# Side-chain swaps in a minibinder against a bacterial heme-binding protein

The target is a bacterial heme-binding protein.

Target sequence: MIRSIVLSASLLAATAVSAQDLPTAPYLPLDMAQKAAQAALDACAAEGYAVSVAVVERSGATKVLVKADNSGPHTTGSSIGKAFTSASLGRDTAGLANFIGENPQNDGLRDMDSRLVIQAGGLPVRIGGVLVAGIGVGGAPSGDIDATCARAGLDAIGAE

Starting binder: MEEPVTRAEVKRVAESGDLNEHVAIYKRLAENQGLSGEQAFSLFKSLNSGDVEEALAKFDEVTS

Computed backbone of the complex, before any changes:
């Protein structure tokens, strides 16, 4: 009598199904956002202009808002809107305004989202070519002066 | 009816950085696919991001 012993090795290799890797994206740290906002505020103040400055994340969340004493109450909203626009559309708000002026049929871009403010004074914040935020200035005598102050903010953090 | 937007066309347009081309292609895609206002804005943001892979991912999402 031959006894066949079949050893069934039921060692199932438990393939470790690790949790899926979550997407990641770079973001502008708070300390850089604060430094940019303060530098923009200071640049306008040096020329005698009381402004508000906002830094808005690509998500649309406001990260920094600073309002100079004596800046108009509307400047908080306009600075946030300009920053939101540049964070969302990756372009200077002056450039977007000029684009609409050259092509009036594209005025509907202003209505794509109620938070858009397509007036000069907003700049995209790019670090290493990556869009991470927008910066917006409101309250200088013109939107071009607002944009110059915003540029000083970007220069302070080495942003493009 | 507008001609279908191809993935290769989206890639070229996203790489161009030309706002005229970004507007033209998002409007054409939004019309052809019947995109909601939120979808159209998300597509336009992706074209303007400077990240071509972001734009292609959004194209794939809205055409699936």
């Amino acid at each position: 009598m031959i006894r066949s012993i079949v050893l069934s090795a039921s060692l199932l290799a438990a393939t470790a199904v690790s949790a899926q890797d979550l997407p990641t994206a770079p973001y502008l740290p708070l300390d850089m956002a604060q430094k940019a906002a303060q530098a923009a505020l200071d640049a306008c103040a040096a020329e005698g202009y009381a402004v508000s400055v906002a830094v808005v994340e690509r998500s649309g969340a406001t990260k920094v808002l600073v309002k100079a004493d004596n800046s108009g109450p509307h400047t908080t909203g306009s600075s946030i809107g300009k920053a939101f626009t540049s964070a969302s559309l990756g372009r200077d708000t002056a450039g977007l305004a000029n684009f609409i002026g050259e092509n009036p049929q594209n005025d509907g871009l202003r209505d794509m989202d109620s938070r858009l403010v397509i007036q000069a004074g907003g700049l995209p914040v790019r670090i290493g070519g990556v869009l991470v935020a927008g910066i917006g200035v409101g309250g200088a005598p013109s939107g071009d002066i607002d944009a110059t102050c915003a540029r000083a903010g970007l220069d302070a953090i080495g942003a493009e | 009816m507008e001609e279908p937007v191809t993935r290769a066309e989206v890639k070229r347009v996203a790489e161009s950085g030309d706002l005229n081309e970004h507007v033209a292609i998002y409007k054409r895609l939004a019309e052809n696919q019947g995109l909601s206002g939120e979808q159209a804005f998300s597509l336009f943001k992706s074209l303007n991001s400077g990240d071509v892979e972001e734009a292609l991912a959004k194209f794939d999402e809205v055409t699936s």

All structures and binding outcomes here are computed predictions, not measurements.

## Trial 1: K to R at position 45

As a variant of the starting design, K to R at position 45 is predicted to be a stronger binder. K45, on the binder's third helix, rests against target S88. Arginine keeps that contact and adds hydrogen bonds to S88 and the backbone of target R58, which probably explains the gain. This variant becomes the running best.

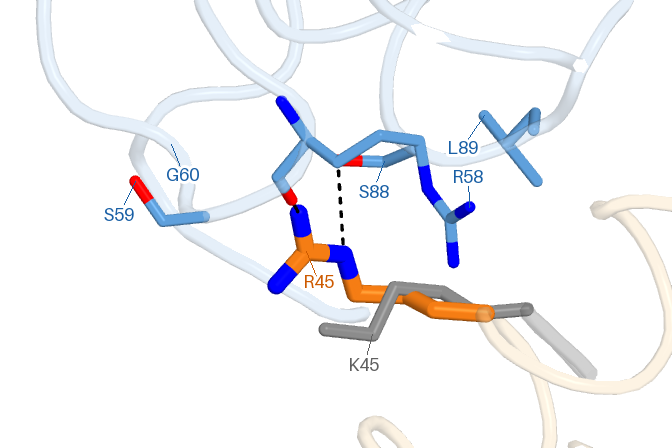
K to R at position 45 near target R58 and S88, with the old side chain gray, the new one orange and target residues blue. In every panel, a dashed line is a polar contact in that particular model; the text counts only contacts that most of the models share.

## Trial 2: V to Q at position 23

Once V to Q at position 23 is in place, the binder is expected to bind far more loosely. V23, on the second helix, lies against target F99, and the variant has no reliable placement on the target. A polar amide may be a poor partner for that ring. Valine stays.

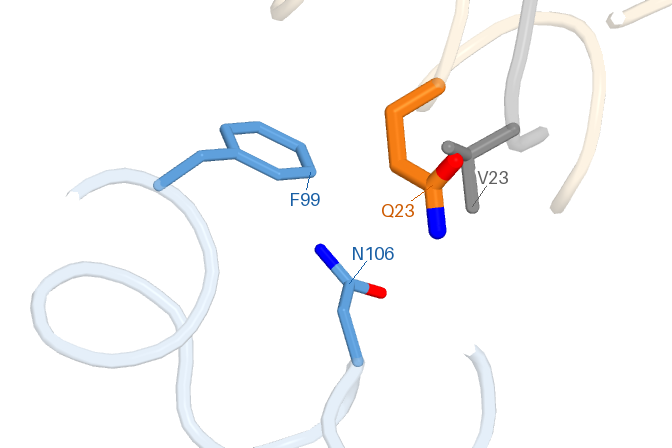
V to Q at position 23, with target F99 and N106.

## Trial 3: V to A at position 23, F to S at 41, N to S at 48, E to Q at 54

On this prediction, these swaps would make binding much weaker. They shrink side chains touching target F99 (V23), F84 and M112 (F41), and L89 and R91 (N48), and remove the charge pairing E54 with target R58. The resulting complex is uncertain, no single swap can be blamed, and all are dropped.

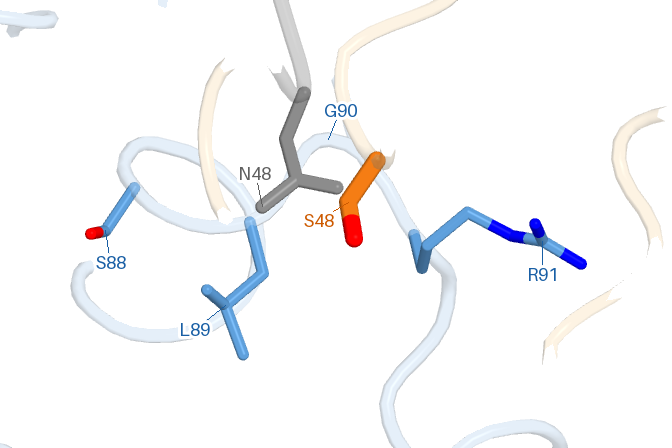
N to S at position 48, with target L89 and R91.

## Trial 4: V to L at position 23, K to N at 27, F to V at 44, S to Q at 49

This set likely makes a far looser binder than the running best and is discarded. Binder F44 covers target L89, L109 and M112, and K27 hydrogen-bonds to target N106. Shorter replacements might fall short, but with positions 23 and 49 also changed and no dependable model of the complex, the cause is unresolved.

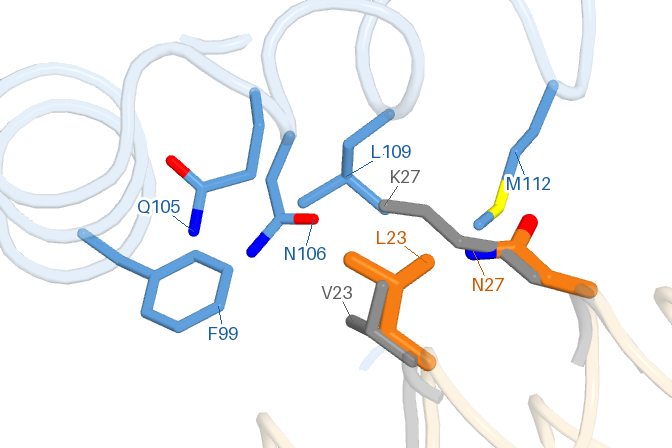
K to N at position 27 and V to L at 23, overlaid on the earlier design's pose near target F99 and N106.

## Trial 5: F to Y at position 41

Carrying F to Y at position 41, the binder is predicted to bind far worse than the running best. F41, on the third helix, nestles among target F84, M112, D113 and L116. Tyrosine adds only a hydroxyl, yet the binder no longer docks convincingly, suggesting a snug, largely nonpolar site. Phenylalanine is retained.

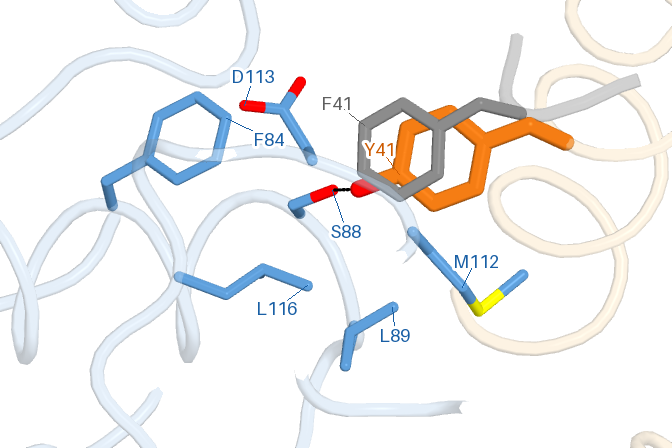
F to Y at position 41 among target F84, M112, D113 and L116.

## Trial 6: E to R at position 54

With E to R at position 54, the binder likely ranks below the running best. E54, on the fourth helix, forms a salt bridge with target R58. Arginine cannot pair with that like charge and merely grazes target T24 and A25. Binder N48 also loses its hydrogen bond to target R91. Glutamate stays.

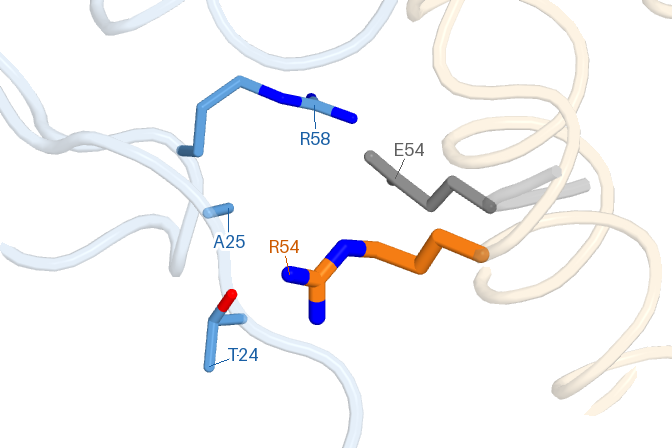
E to R at position 54, with target T24, A25 and R58.

## Trial 7: Y to V at position 26, F to I at 41, R to K at 45, E to R at 54

As a variant of the running best, this combination is predicted to be a much weaker binder and is rejected. It removes the rings of Y26 and F41 from target M112, undoes trial 1 and repeats trial 6. Any of these could contribute, and the binder's position is too uncertain to separate them.

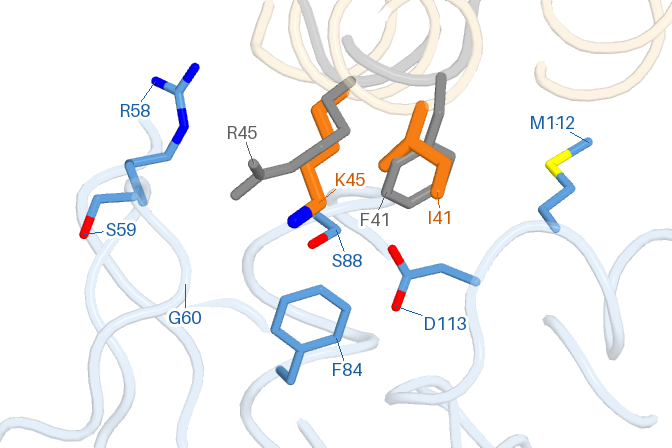
F to I at position 41 and R to K at 45, overlaid on the earlier design's pose near target R58, F84, S88 and M112.

## Trial 8: L to P at position 19, K to R at 27, R to K at 45, E to R at 54

Once these swaps are made, the binder is expected to bind far more loosely, so none is kept. The changes at 45 and 54 are each unfavorable alone. The others alter L19, beside target R91 and F99, and K27, the partner of target N106. No trustworthy complex emerges to show their share.

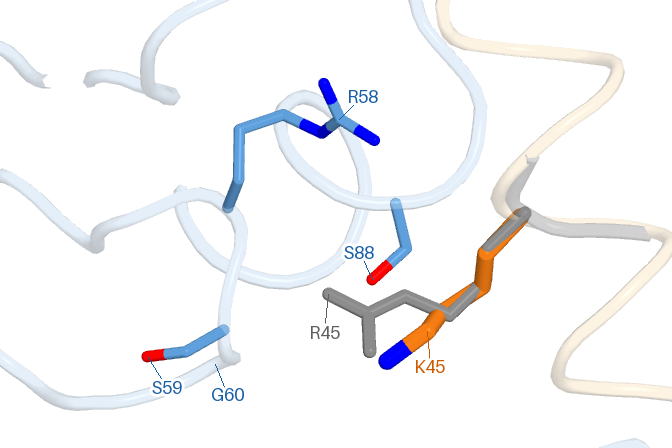
R to K at position 45, overlaid on the earlier design's pose near target R58 and S88.

## Trial 9: G to K at position 37

On this prediction, G to K at position 37 would make binding much stronger. The glycine, on the third helix, has no lasting contact with the target. Lysine lies along target M112 and hydrogen-bonds to the backbone of target D111, while binder V23 also comes to touch M112. A long chain with a donor at its tip seems to exploit unused surface. This is the new running best.

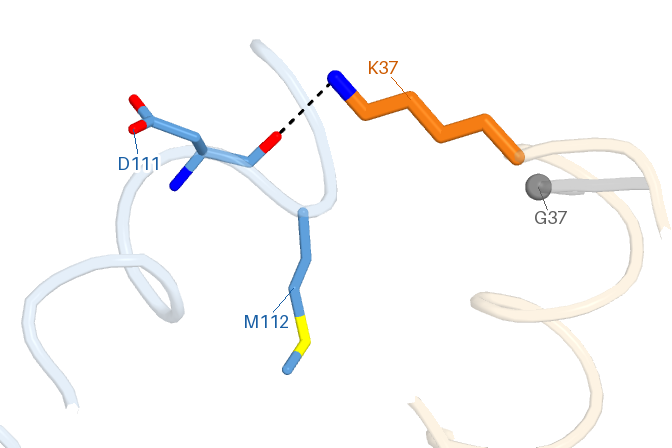
G to K at position 37, with target D111 and M112.

## Trial 10: N to Y at position 48

N to Y at position 48 likely makes the binder far looser than the running best. N48, on the third helix, sits against target L89 and hydrogen-bonds to target R91. A bulky ring may not fit there, though the variant's placement is too doubtful to confirm this. Asparagine remains.

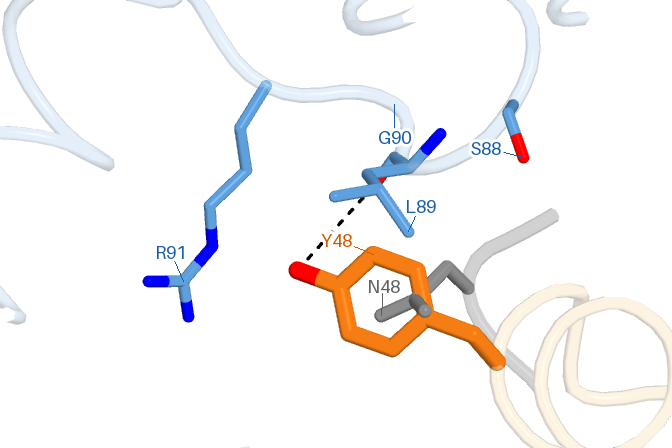
N to Y at position 48, with target L89 and R91.

## Trial 11: L to P at position 19

Carrying L to P at position 19, the binder is predicted to bind much worse than the running best. Proline still touches target R91 and F99, as leucine does. However, binder V23 trades target M112 for L109, and binder N48 loses its bond to R91. Proline's constrained backbone may shift the second helix. Leucine is kept.

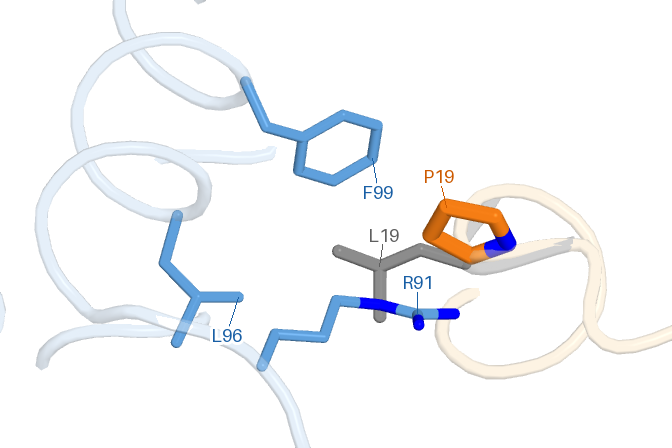
L to P at position 19, with target R91, L96 and F99.

## Trial 12: Y to I at position 26, K to Y at 37, F to Y at 41, N to F at 48

With these swaps, the binder likely ranks far below the running best, which stands. Positions 26, 37 and 41 all border target M112, and phenylalanine at 48 cannot hydrogen-bond to target R91. No convincing complex forms. Since tyrosine at 41 is already very unfavorable alone, little is learned about the rest.

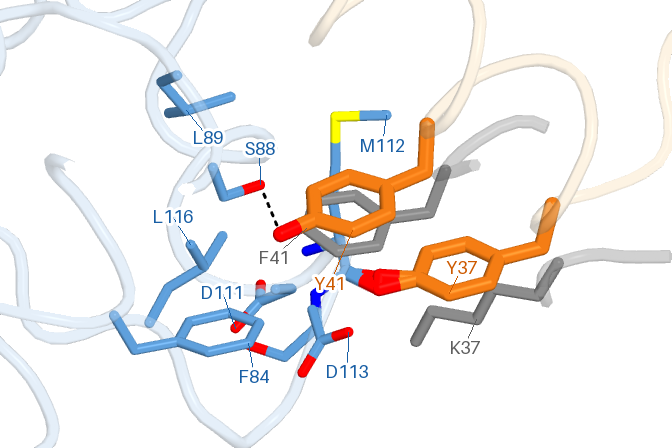
F to Y at position 41 and K to Y at 37, with target F84, D111 and M112.

## Trial 13: H to M at position 22, I to V at 25, A to I at 30, Q to N at 33

As a variant of the running best, this set is predicted to be a stronger binder. All the swaps lie on the second helix. H22 by now only brushes target R91, as does methionine, and the other positions make no persistent target contact before or after. The contacts do not explain the gain, and the swaps are carried forward together.

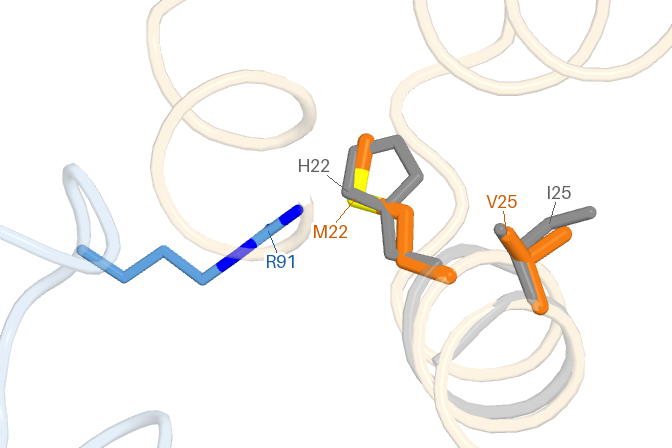
H to M at position 22 and I to V at 25, with target R91.

## Trial 14: R to N at position 45

Once R to N at position 45 is introduced, the binder is expected to bind far more loosely. Asparagine keeps a hydrogen bond to target S88 but appears too short to reach the backbone of target R58. Binder G17 loses its backbone bond to target R91, F41 leaves target F84, and N48 exchanges packing against target L89 for a bond to its backbone. Arginine stays.

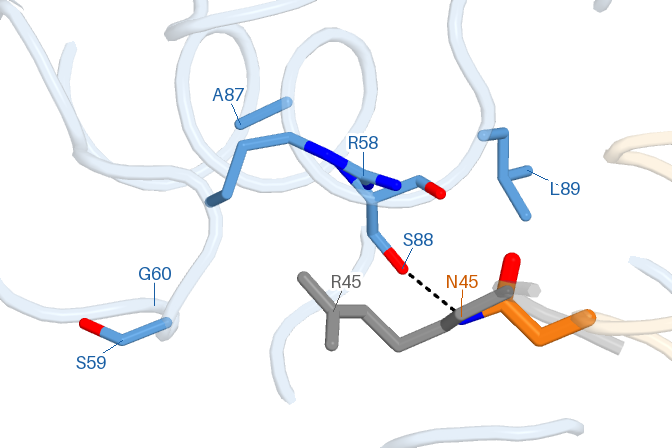
R to N at position 45, with target R58, S88 and L89.

## Trial 15: K to R at position 37

On this prediction, K to R at position 37 would make binding about the same. Arginine preserves the hydrogen bond to the backbone of target D111 but not the contact with target M112, hinting that the bond matters more. The running best keeps lysine.

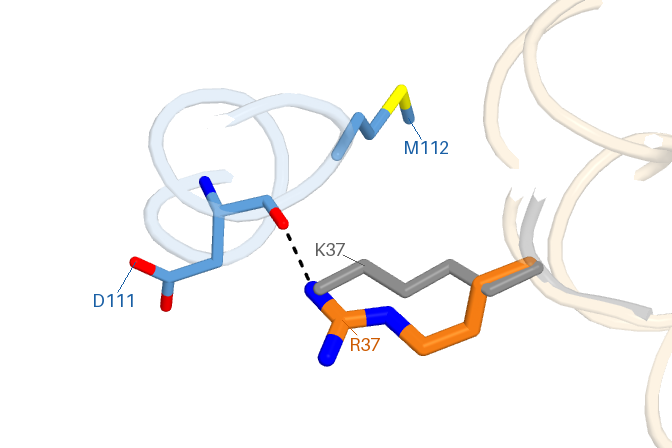
K to R at position 37, with target D111 and M112.

## Trial 16: E to L at position 54

E to L at position 54 likely makes the binder looser than the running best. Leucine gives up the salt bridge to target R58 and finds no stable contact instead. Together with trial 6, this suggests that the negative charge is useful, and E54 remains.

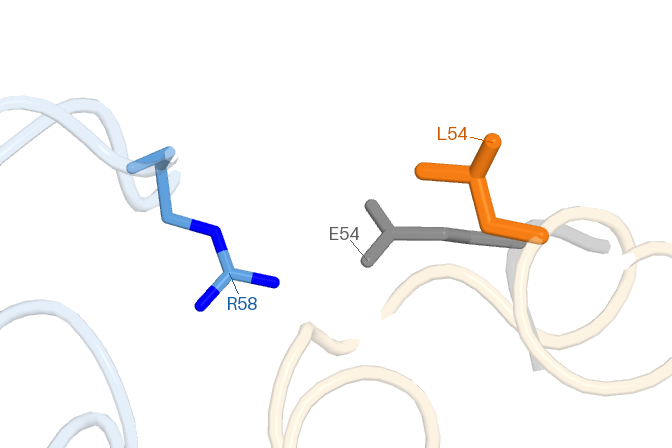
E to L at position 54, with target R58.

## Trial 17: N to D at position 48

Carrying N to D at position 48, the binder is predicted to bind far worse than the running best. Aspartate forms a salt bridge with target R91, but no longer rests on target L89, and binder F41 loses target F84. The charge pair apparently does not repay the lost packing. Asparagine stays.

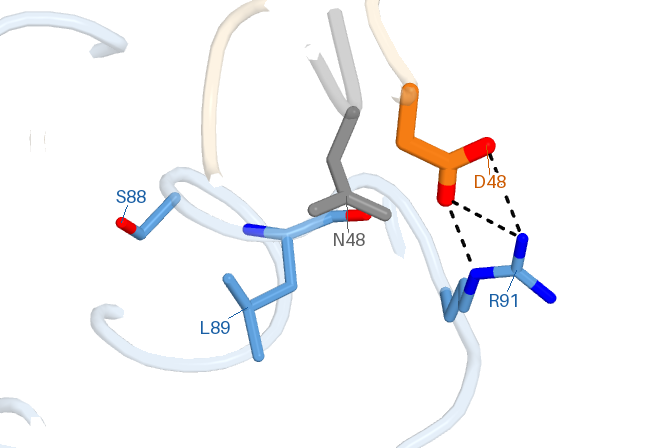
N to D at position 48, with target S88, L89 and R91.

## Trial 18: R to D at position 45

With R to D at position 45, the binder likely ranks far below the running best and cannot be placed reliably. Aspartate might seem a better neighbor for positively charged target R58. Yet R45 bonds to that residue's backbone, which probably takes a long hydrogen-bond donor, and aspartate is neither long nor a donor. Arginine is retained.

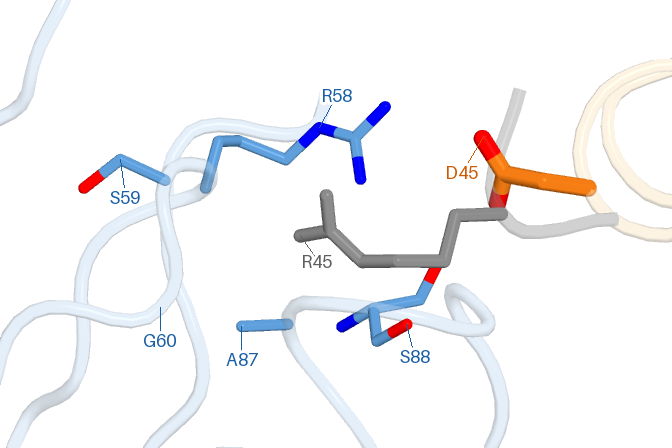
R to D at position 45, with target R58 and S88.

## What the target wants from a binder

The overall best design comes from trial 13 and carries M22, V25, I30, N33, K37 and R45. It is predicted to bind far better than the start, with a confidently modelled interface.

Final binder: MEEPVTRAEVKRVAESGDLNEMVAVYKRLIENNGLSKEQAFSLFRSLNSGDVEEALAKFDEVTS

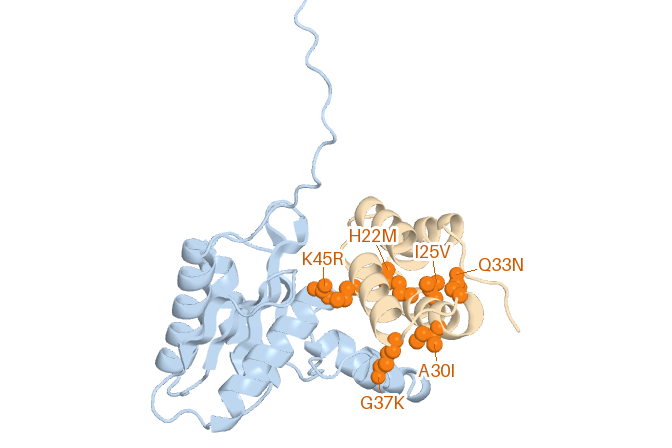
The final complex, with the target pale blue, the binder pale orange and side chains that differ from the start as orange spheres.

The predictions favor a nonpolar core, with binder L19 and V23 against target F99, and F41 and F44 over the target's F84, L89, L109, M112 and L116. Binder Y26 and F44 both touch M112, though neither is tested alone.

Around this core, they favor long, positively charged donors that reach the target's backbone: K or R at 37 for D111, and R at 45 for R58. They also favor glutamate at 54 to pair with target R58, and a compact, neutral asparagine at 48 beside target L89 and R91.

They disfavor proline at 19, glutamine at 23, tyrosine at 41, short side chains at 45, tyrosine or aspartate at 48, and loss of the negative charge at 54.